Reading the edits to a minibinder against a Deinococcus ArsR-type protein

The target is an HTH arsR-type domain-containing protein from Deinococcus.

Target sequence: MDFDLAAEVFKALGDPHRLKALHFLATATPDCCQGPDGVCACDLITHLELAQPTVSHHMRVLTQAHLVTATKRGRWTHYTLSTSGLQHVQQLLGAWQTQGTSLPSCSTQPPAVPQPRSPAQGALP

Starting minibinder sequence: GMSAEEEAEENARLDAQSLAEDRQSRRNIAELNRFKTYFEADLGAAIAAGESQDMIDDVRMHLDVTIILIDLEYALIEQRRLAREARSQ

Predicted structure:
């Protein structure tokens, strides 16, 4: 697991404005706000009711976490949700499930078998 | 220019891809619901064991992220449904 990337992902999800932005990207339609390259930053500014530099900051955080994809079109950046990014968050949660809810065996217990020695090395206790 | 027949064939390809993505989203939701149940149990166990507030908050954050991902998957399914409906008109 890449803990630095995982920390960036969970940090990116820990802000209500960024969650609102993700939801807006997922619910935008061609009737309102979704173009061929996604949702224009101008529509995010309107929807989030935040100043342009603040929206730019939030969207940069989401882009750096690989949760959105940015495409520059003319003077405006357009955004789409990253389906691979959402899948990656699901994989991170899966790794936590297998690790974080198991009671650890006593960490002083030696590894039982994974010593990858040949049978001639077959070091077992 | 794309002919009407070529446009209909392209729309059929886009619809087939869109439906395949819906099937993947539904598989993701099923797995995420399993994670949700697991993290709900983990949260309950952490509280019952008297774990530190930091530990409890960490488990709670994982549960919250799981719920958000489920919501986003459902929103994407609906977004794709609306796009298919628009192409069929």
């Amino acid at each position: 697991m890449d803990f630095d990337l995982a920390a960036e992902v969970f940090k990116a999800l820990g802000d209500p404005h960024r969650l609102k932005a993700l939801h807006f990207l997922a619910t935008a339609t061609p009737d309102c706000c979704q173009g061929p390259d996604g949702v224009c930053a101008c529509d995010l500014i309107t929807h989030l009711e935040l100043a342009q530099p603040t929206v730019s900051h939030h969207m940069r955080v989401l882009t750096q976490a690989h949760l959105v994809t940015a495409t520059k079109r003319g003077r405006w950046t357009h955004y789409t949700l990253s389906t691979s990014g959402l899948q990656h968050v699901q994989q991170l949660l899966g790794a936590w499930q297998t690790q974080g809810t198991s009671l650890p065996s006593c960490s002083t217990q030696p590894p039982a078998v994974p010593q990858p020695r040949s049978p001639a090395q077959g070091a077992l206790p | 220019g794309m002919s009407a027949e070529e446009e209909a064939e392209e729309n059929a390809r886009l619809d087939a891809q869109s439906l395949a993505e819906d099937r993947q989203s539904r598989r993701n939701i099923a797995e995420l619901n399993r994670f949700k149940t697991y993290f709900e149990a983990d949260l309950g166990a952490a509280i019952a064991a008297g774990e530190s507030q930091d530990m409890i908050d960490d488990v709670r954050m994982h549960l919250d992220v799981t719920i958000i991902l489920i919501d986003l998957e459902y929103a994407l399914i609906e977004q794709r449904r609306l796009a298919r409906e628009a192409r069929s008109q």

Every structure and every change in binding described here is a computed prediction rather than a measurement.

How does D42M change affinity for the target? It probably lowers it sharply, so the starting sequence remains the working design. Asp42, on the binder's first helix, rests against the target's Thr101. Methionine replaces a short, charged side chain with a long, nonpolar one, and the mutant can no longer be placed reliably on the target.

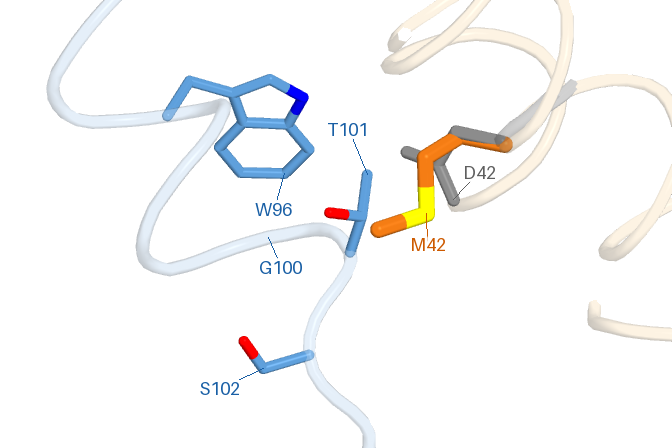
D42M overlaid on the earlier pose, with the old side chain in gray, the new one in orange, and target Trp96, Gly100, Thr101 and Ser102 in blue. In every panel, a dashed line is a polar contact in that particular model; the text counts only contacts that most of the models share.

Is N28L a neutral change as far as binding goes? No, it is predicted to be very detrimental. The binder's Asn28, also on the first helix, lies against target Gln90. Leucine is similar in size but has no amide, and no dependable complex emerges with it, which suggests that this glutamine prefers a polar neighbor here.

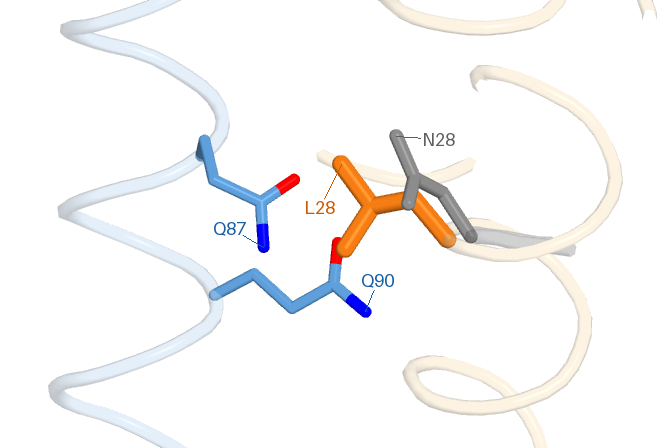
N28L overlaid on the earlier pose, beside target Gln87 and Gln90.

Would the D42N mutant outcompete the working design for the target? No, it is expected to lose by a wide margin. Asparagine keeps roughly the shape with which binder Asp42 meets target Thr101, yet the binding arrangement becomes uncertain. Both replacements at this position remove a negative charge, so the charge may matter, although a contact with threonine does not explain why.

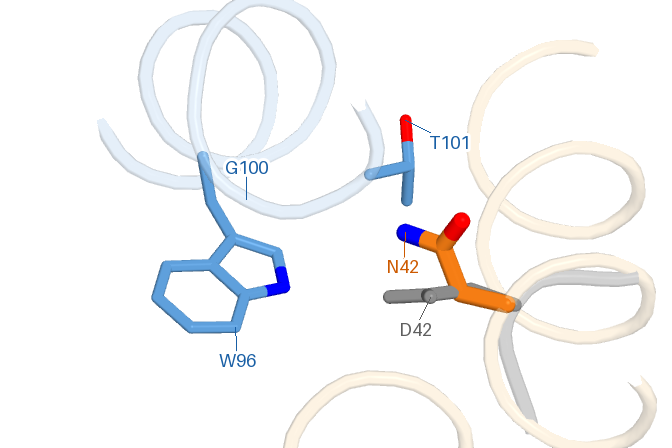
D42N set on the earlier pose, near target Trp96, Gly100 and Thr101.

After L32Q, does the binder hold the target more or less avidly? Much less avidly, according to the prediction. Leu32 on the binder's first helix presses against target Gln90, whereas the mutant has no clear bound position. A glutamine might look like a natural partner for another glutamine, but this spot seems to depend on nonpolar packing.

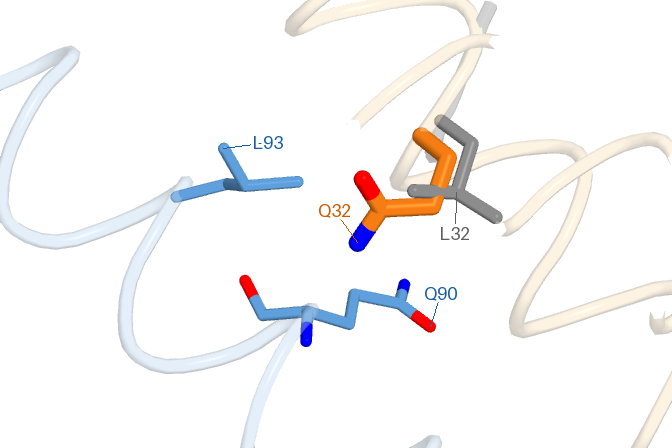
L32Q set on the earlier pose, with target Gln90 and Leu93.

Which label fits L76Y: beneficial, detrimental or neutral? Detrimental, and the predicted loss is large. Leu76, on the binder's second helix, nestles against target Ala26 and Leu81. Tyrosine brings a rigid ring and a hydroxyl, perhaps more than this nonpolar patch can accommodate, and the mutant finds no convincing fit.

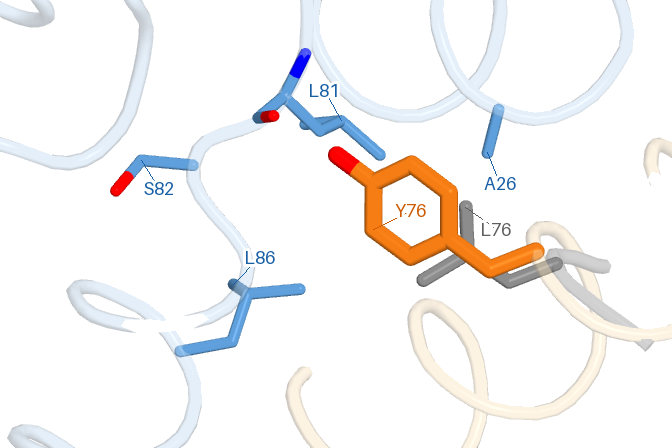
L76Y overlaid on the earlier pose, among target Ala26, Leu81, Ser82 and Leu86.

Is it true or false that E31R would favor binding relative to the working design? False; it is predicted to disfavor binding strongly. Glu31 on the binder's first helix forms a hydrogen bond with target Gln90. Arginine is longer, reverses the charge and offers hydrogen bond donors where glutamate offers acceptors. Losing that pairing may be why the mutant's placement is unreliable.

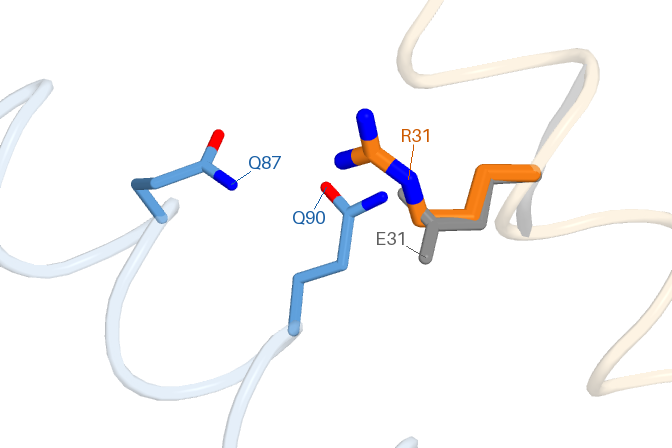
E31R placed on the earlier pose, next to target Gln87 and Gln90.

What does F35N do to affinity for the target? It probably lowers it a great deal. From the first helix, the ring of binder Phe35 spreads over target Gln90, Leu93, Gly94 and Gln97. Glycine has no side chain, so it leaves a hollow on a helix that a ring can cover. Small, polar asparagine presumably cannot do that job, and no trustworthy complex results.

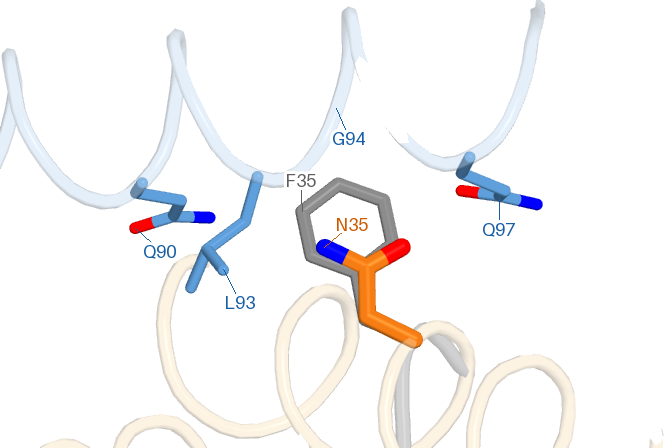
F35N placed on the earlier pose, facing target Gln90, Leu93, Gly94 and Gln97.

Is Y38L neutral for binding? No, the computed effect is severely detrimental. Tyr38 on the binder's first helix leans on target Gln97 and Thr101 and makes a hydrogen bond to the backbone of Gln97. With leucine, the way the chains meet is left in doubt, possibly because it has neither the reach of the ring nor its hydroxyl.

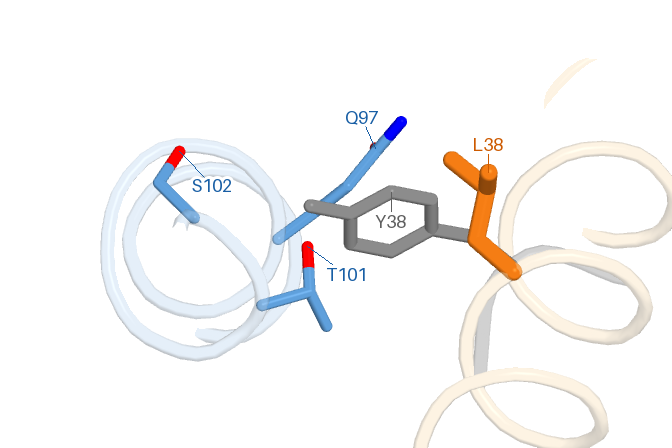
Y38L overlaid on the earlier pose, near target Gln97, Thr101 and Ser102.

Would the L32V mutant beat the working design in a contest for the target? No, it would plausibly lose badly. Valine is nonpolar like the binder's Leu32, but the mutant has no well-defined binding mode. Being shorter and branched close to the backbone, valine may fall short of target Gln90, and it suits a helix less well. Being nonpolar is apparently not enough here.

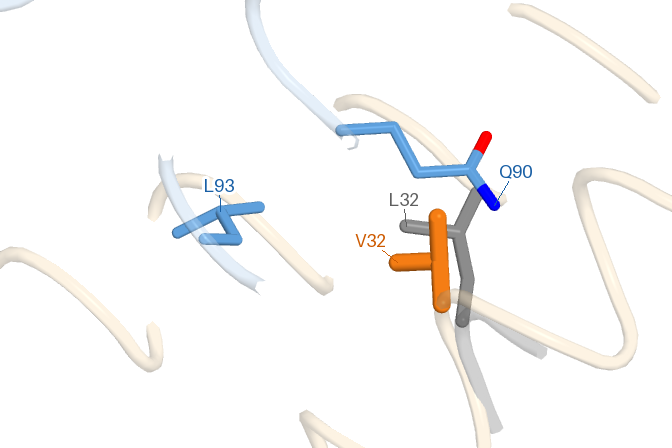
L32V set on the earlier pose, beside target Gln90 and Leu93.

After D58M, is the target bound more or less avidly? Far more avidly, the prediction suggests. Asp58 on the binder's second helix only grazes target Trp96, while methionine settles against it. A flexible, sulfur-containing side chain suits an aromatic ring better than a short carboxylate that prefers water, which likely explains the gain. Elsewhere, binder Asn28 picks up a backbone hydrogen bond to target Gln90. This mutant becomes the working design, and D58M is carried forward.

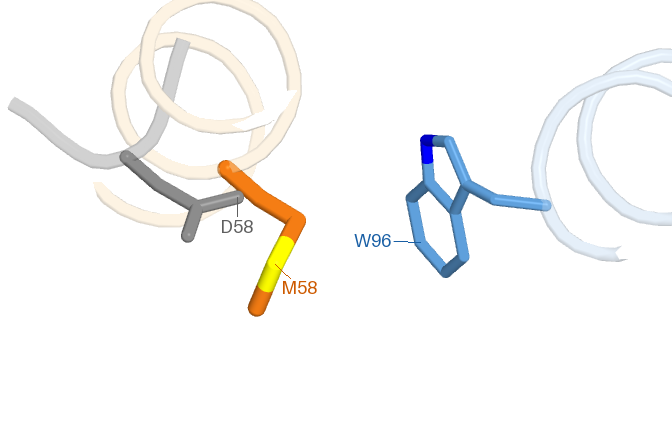
D58M shown with target Trp96.

Is L32S best called beneficial, detrimental or neutral? Detrimental, with a steep predicted drop from the new working design. Serine is small and polar, offering little of the surface that binder Leu32 lays against target Gln90, and the complex becomes uncertain. Taken with glutamine and valine, it suggests that the position needs both the length and the nonpolar character of leucine.

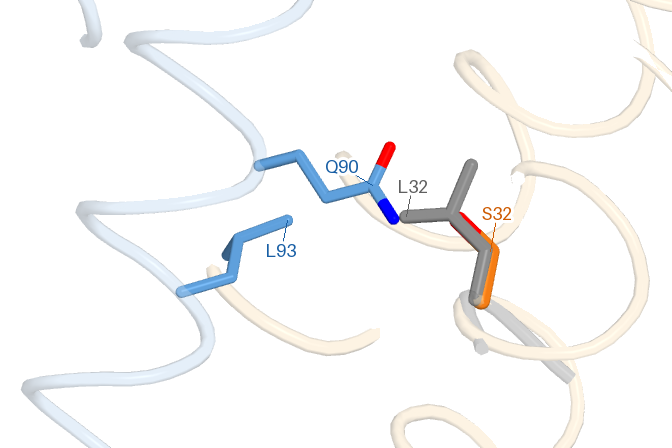
L32S placed on the earlier pose, near target Gln90 and Leu93.

True or false: would L76W favor binding over the working design? False; it is expected to disfavor binding heavily. Tryptophan is hydrophobic, but much bulkier than the binder leucine that fits against target Ala26 and Leu81, and the mutant cannot be positioned with any assurance. Since tyrosine fares similarly, limited room is a reasonable inference.

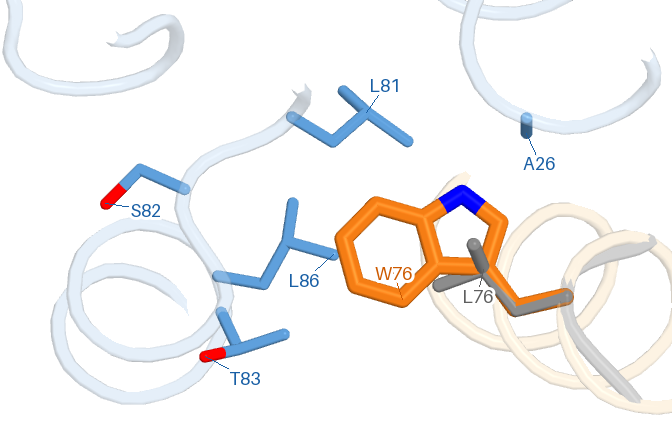
L76W overlaid on the earlier pose, among target Ala26, Leu81, Ser82, Thr83 and Leu86.

How does N28H alter affinity for the target? It probably reduces it greatly. In the working design, binder Asn28 both touches target Gln90 and makes a backbone hydrogen bond with it, while the histidine mutant has no reliable arrangement. Histidine is polar, so polarity alone does not seem to suffice. The compact amide of asparagine may be what both histidine and leucine lack.

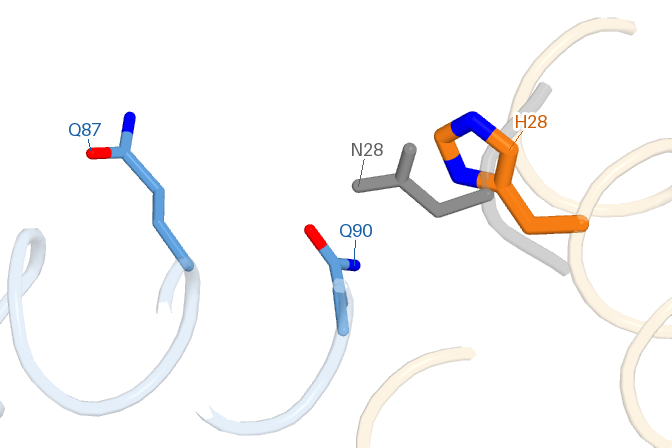
N28H shown beside target Gln87 and Gln90.

As far as binding goes, is E31L neutral? No, it is modelled as highly detrimental. A leucine side chain cannot accept the hydrogen bond that links binder Glu31 to target Gln90, and the mutant's position on the target is unresolved. Extra nonpolar surface appears to be no substitute for that polar link.

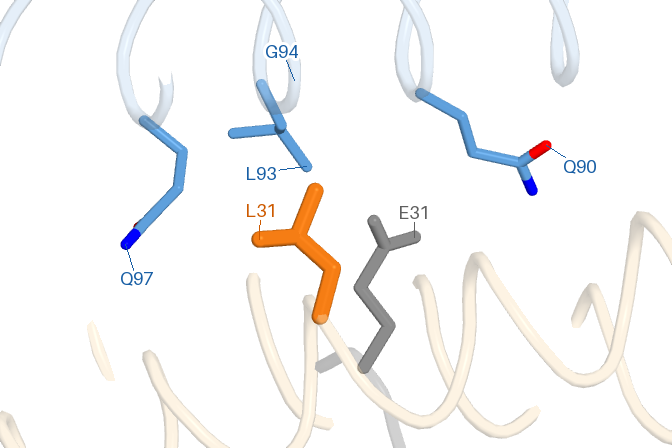
E31L shown with target Gln90, Leu93, Gly94 and Gln97.

Would the Q79R mutant outcompete the working design? No, it is predicted to lose, clearly though less drastically than the other losing mutants so far. Gln79, late in the binder's second helix, touches target Ala26 and forms hydrogen bonds to the backbone of Leu25, Ala26 and Ala28. Arginine keeps only the bond to Leu25, and the binder shifts on the target. Glutamine's amide can both donate and accept, which may match this stretch of backbone better than a longer side chain that only donates.

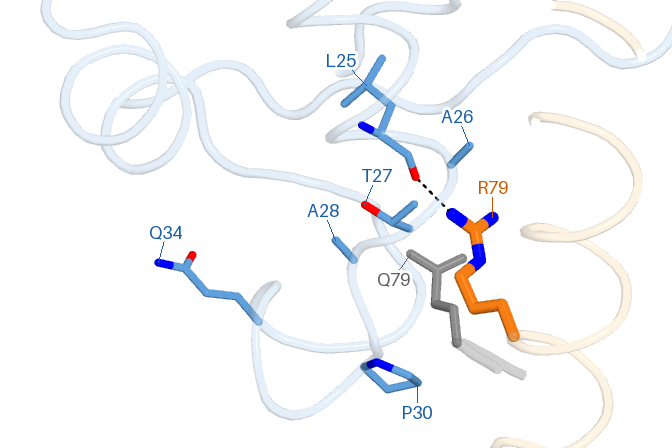
Q79R shown with target Leu25, Ala26, Thr27, Ala28, Pro30 and Gln34.

With E31T, does the binder grip the target more or less avidly? Much less avidly, by prediction. Threonine can form hydrogen bonds, but it is probably too short to reach target Gln90 as binder Glu31 does, and no credible complex appears. Arginine, leucine and threonine all lack a carboxylate on a long arm, which seems to be what this position calls for.

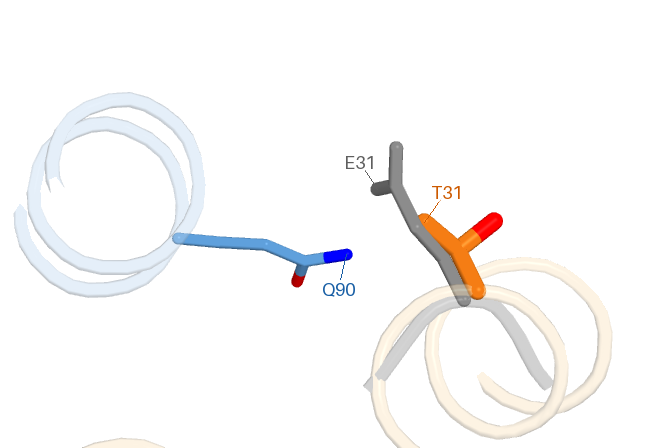
E31T set on the earlier pose, next to target Gln90.

Which describes T66M: beneficial, detrimental or neutral? Detrimental, by a large computed margin. Thr66 on the binder's second helix merely brushes target Leu93, so a longer nonpolar side chain might seem able to add contact, as it does at position 58. Instead, the mutant has no settled placement. Crowding between the helices is possible, but the faint original contact does not explain the loss.

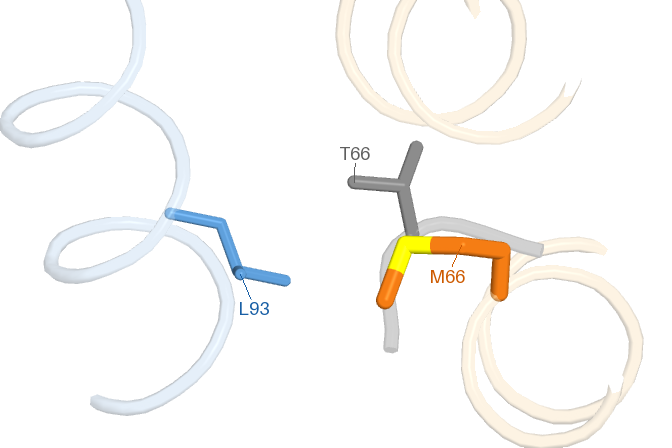
T66M shown beside target Leu93.

Is it true or false that H62M would favor binding, compared with the working design? False; predicted binding is far poorer. His62 on the binder's second helix sits among target Phe10, Leu93 and Trp96, and methionine touches the very same residues, so the contacts do not account for the result. One possibility is that a flat, rigid ring fits these aromatic neighbors better than a flexible chain does.

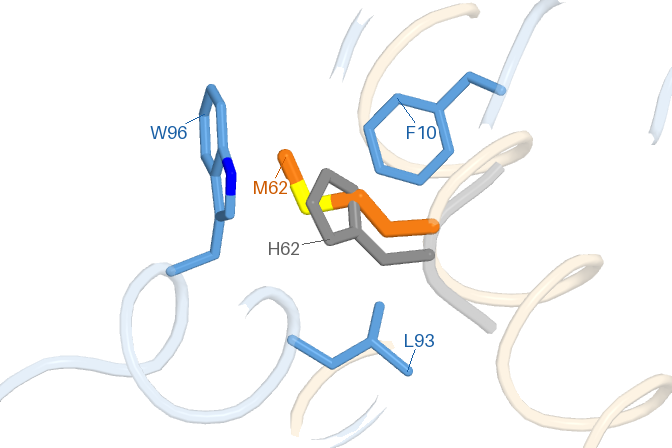
H62M shown among target Phe10, Leu93 and Trp96.

How does I68F change affinity for the target? It probably raises it. Ile68 on the binder's second helix touches target Leu19, while phenylalanine reaches both Leu19 and Leu22. Nearby, binder Leu72 gives up target Leu22 and meets Ala26. The larger ring plausibly covers this nonpolar face more fully. The gain is clear, though smaller than that from D58M, and the edit joins the working design.

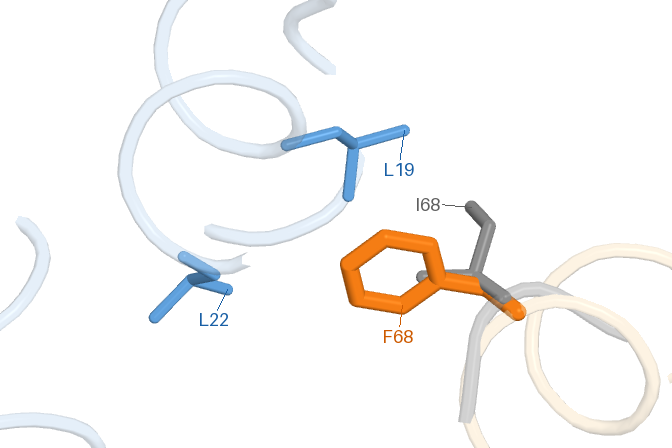
I68F with target Leu19 and Leu22, the earlier binder overlaid on the new pose.

The best design overall carries D58M and I68F, and it is predicted to bind far better than the starting sequence, with a well-defined modelled interface.

Final sequence: GMSAEEEAEENARLDAQSLAEDRQSRRNIAELNRFKTYFEADLGAAIAAGESQDMIDMVRMHLDVTIFLIDLEYALIEQRRLAREARSQ

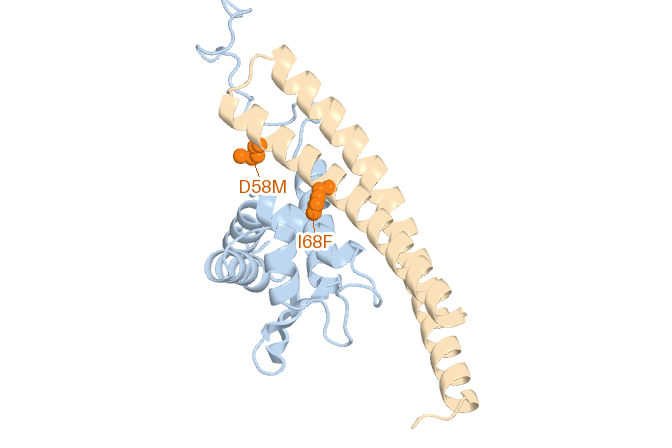
The whole final complex, with the target in pale blue, the binder in pale orange, and the side chains changed by D58M and I68F as orange spheres.

What, then, does this target want from a binder? The predictions favor two helices, with the second laying a largely nonpolar strip over the target's hydrophobic residues. Binder Met58 meets target Trp96, binder Phe68 spans target Leu19 and Leu22, and binder His62 fits among target Phe10, Leu93 and Trp96. The binder's Met61, Val65, Leu69 and Leu72 fill out the strip, although no edit tests them. Toward its end, the predictions prefer a moderately sized leucine at 76 against target Ala26 and Leu81, and a glutamine at 79 to pair with the target's backbone.

On the first helix, they favor surrounding target Gln90 with a small amide at 28, a long acidic side chain at 31 and a leucine at 32. The binder's aromatic Phe35, Tyr38 and untested Phe39 then cover the target helix as far as Gln97. Aspartate is preferred at 42, even though it makes no clear contact in the final complex.

The predictions argue against removing the binder's acids at 31 and 42, exchanging its amides at 28 and 79, making 32 shorter or polar, giving up the rings at 35, 38 and 62, or placing a large aromatic at 76 or methionine at 66. Added nonpolar surface is favored selectively, where it extends the binder's cover of target Trp96 or of Leu19 and Leu22 while leaving the polar pairings intact.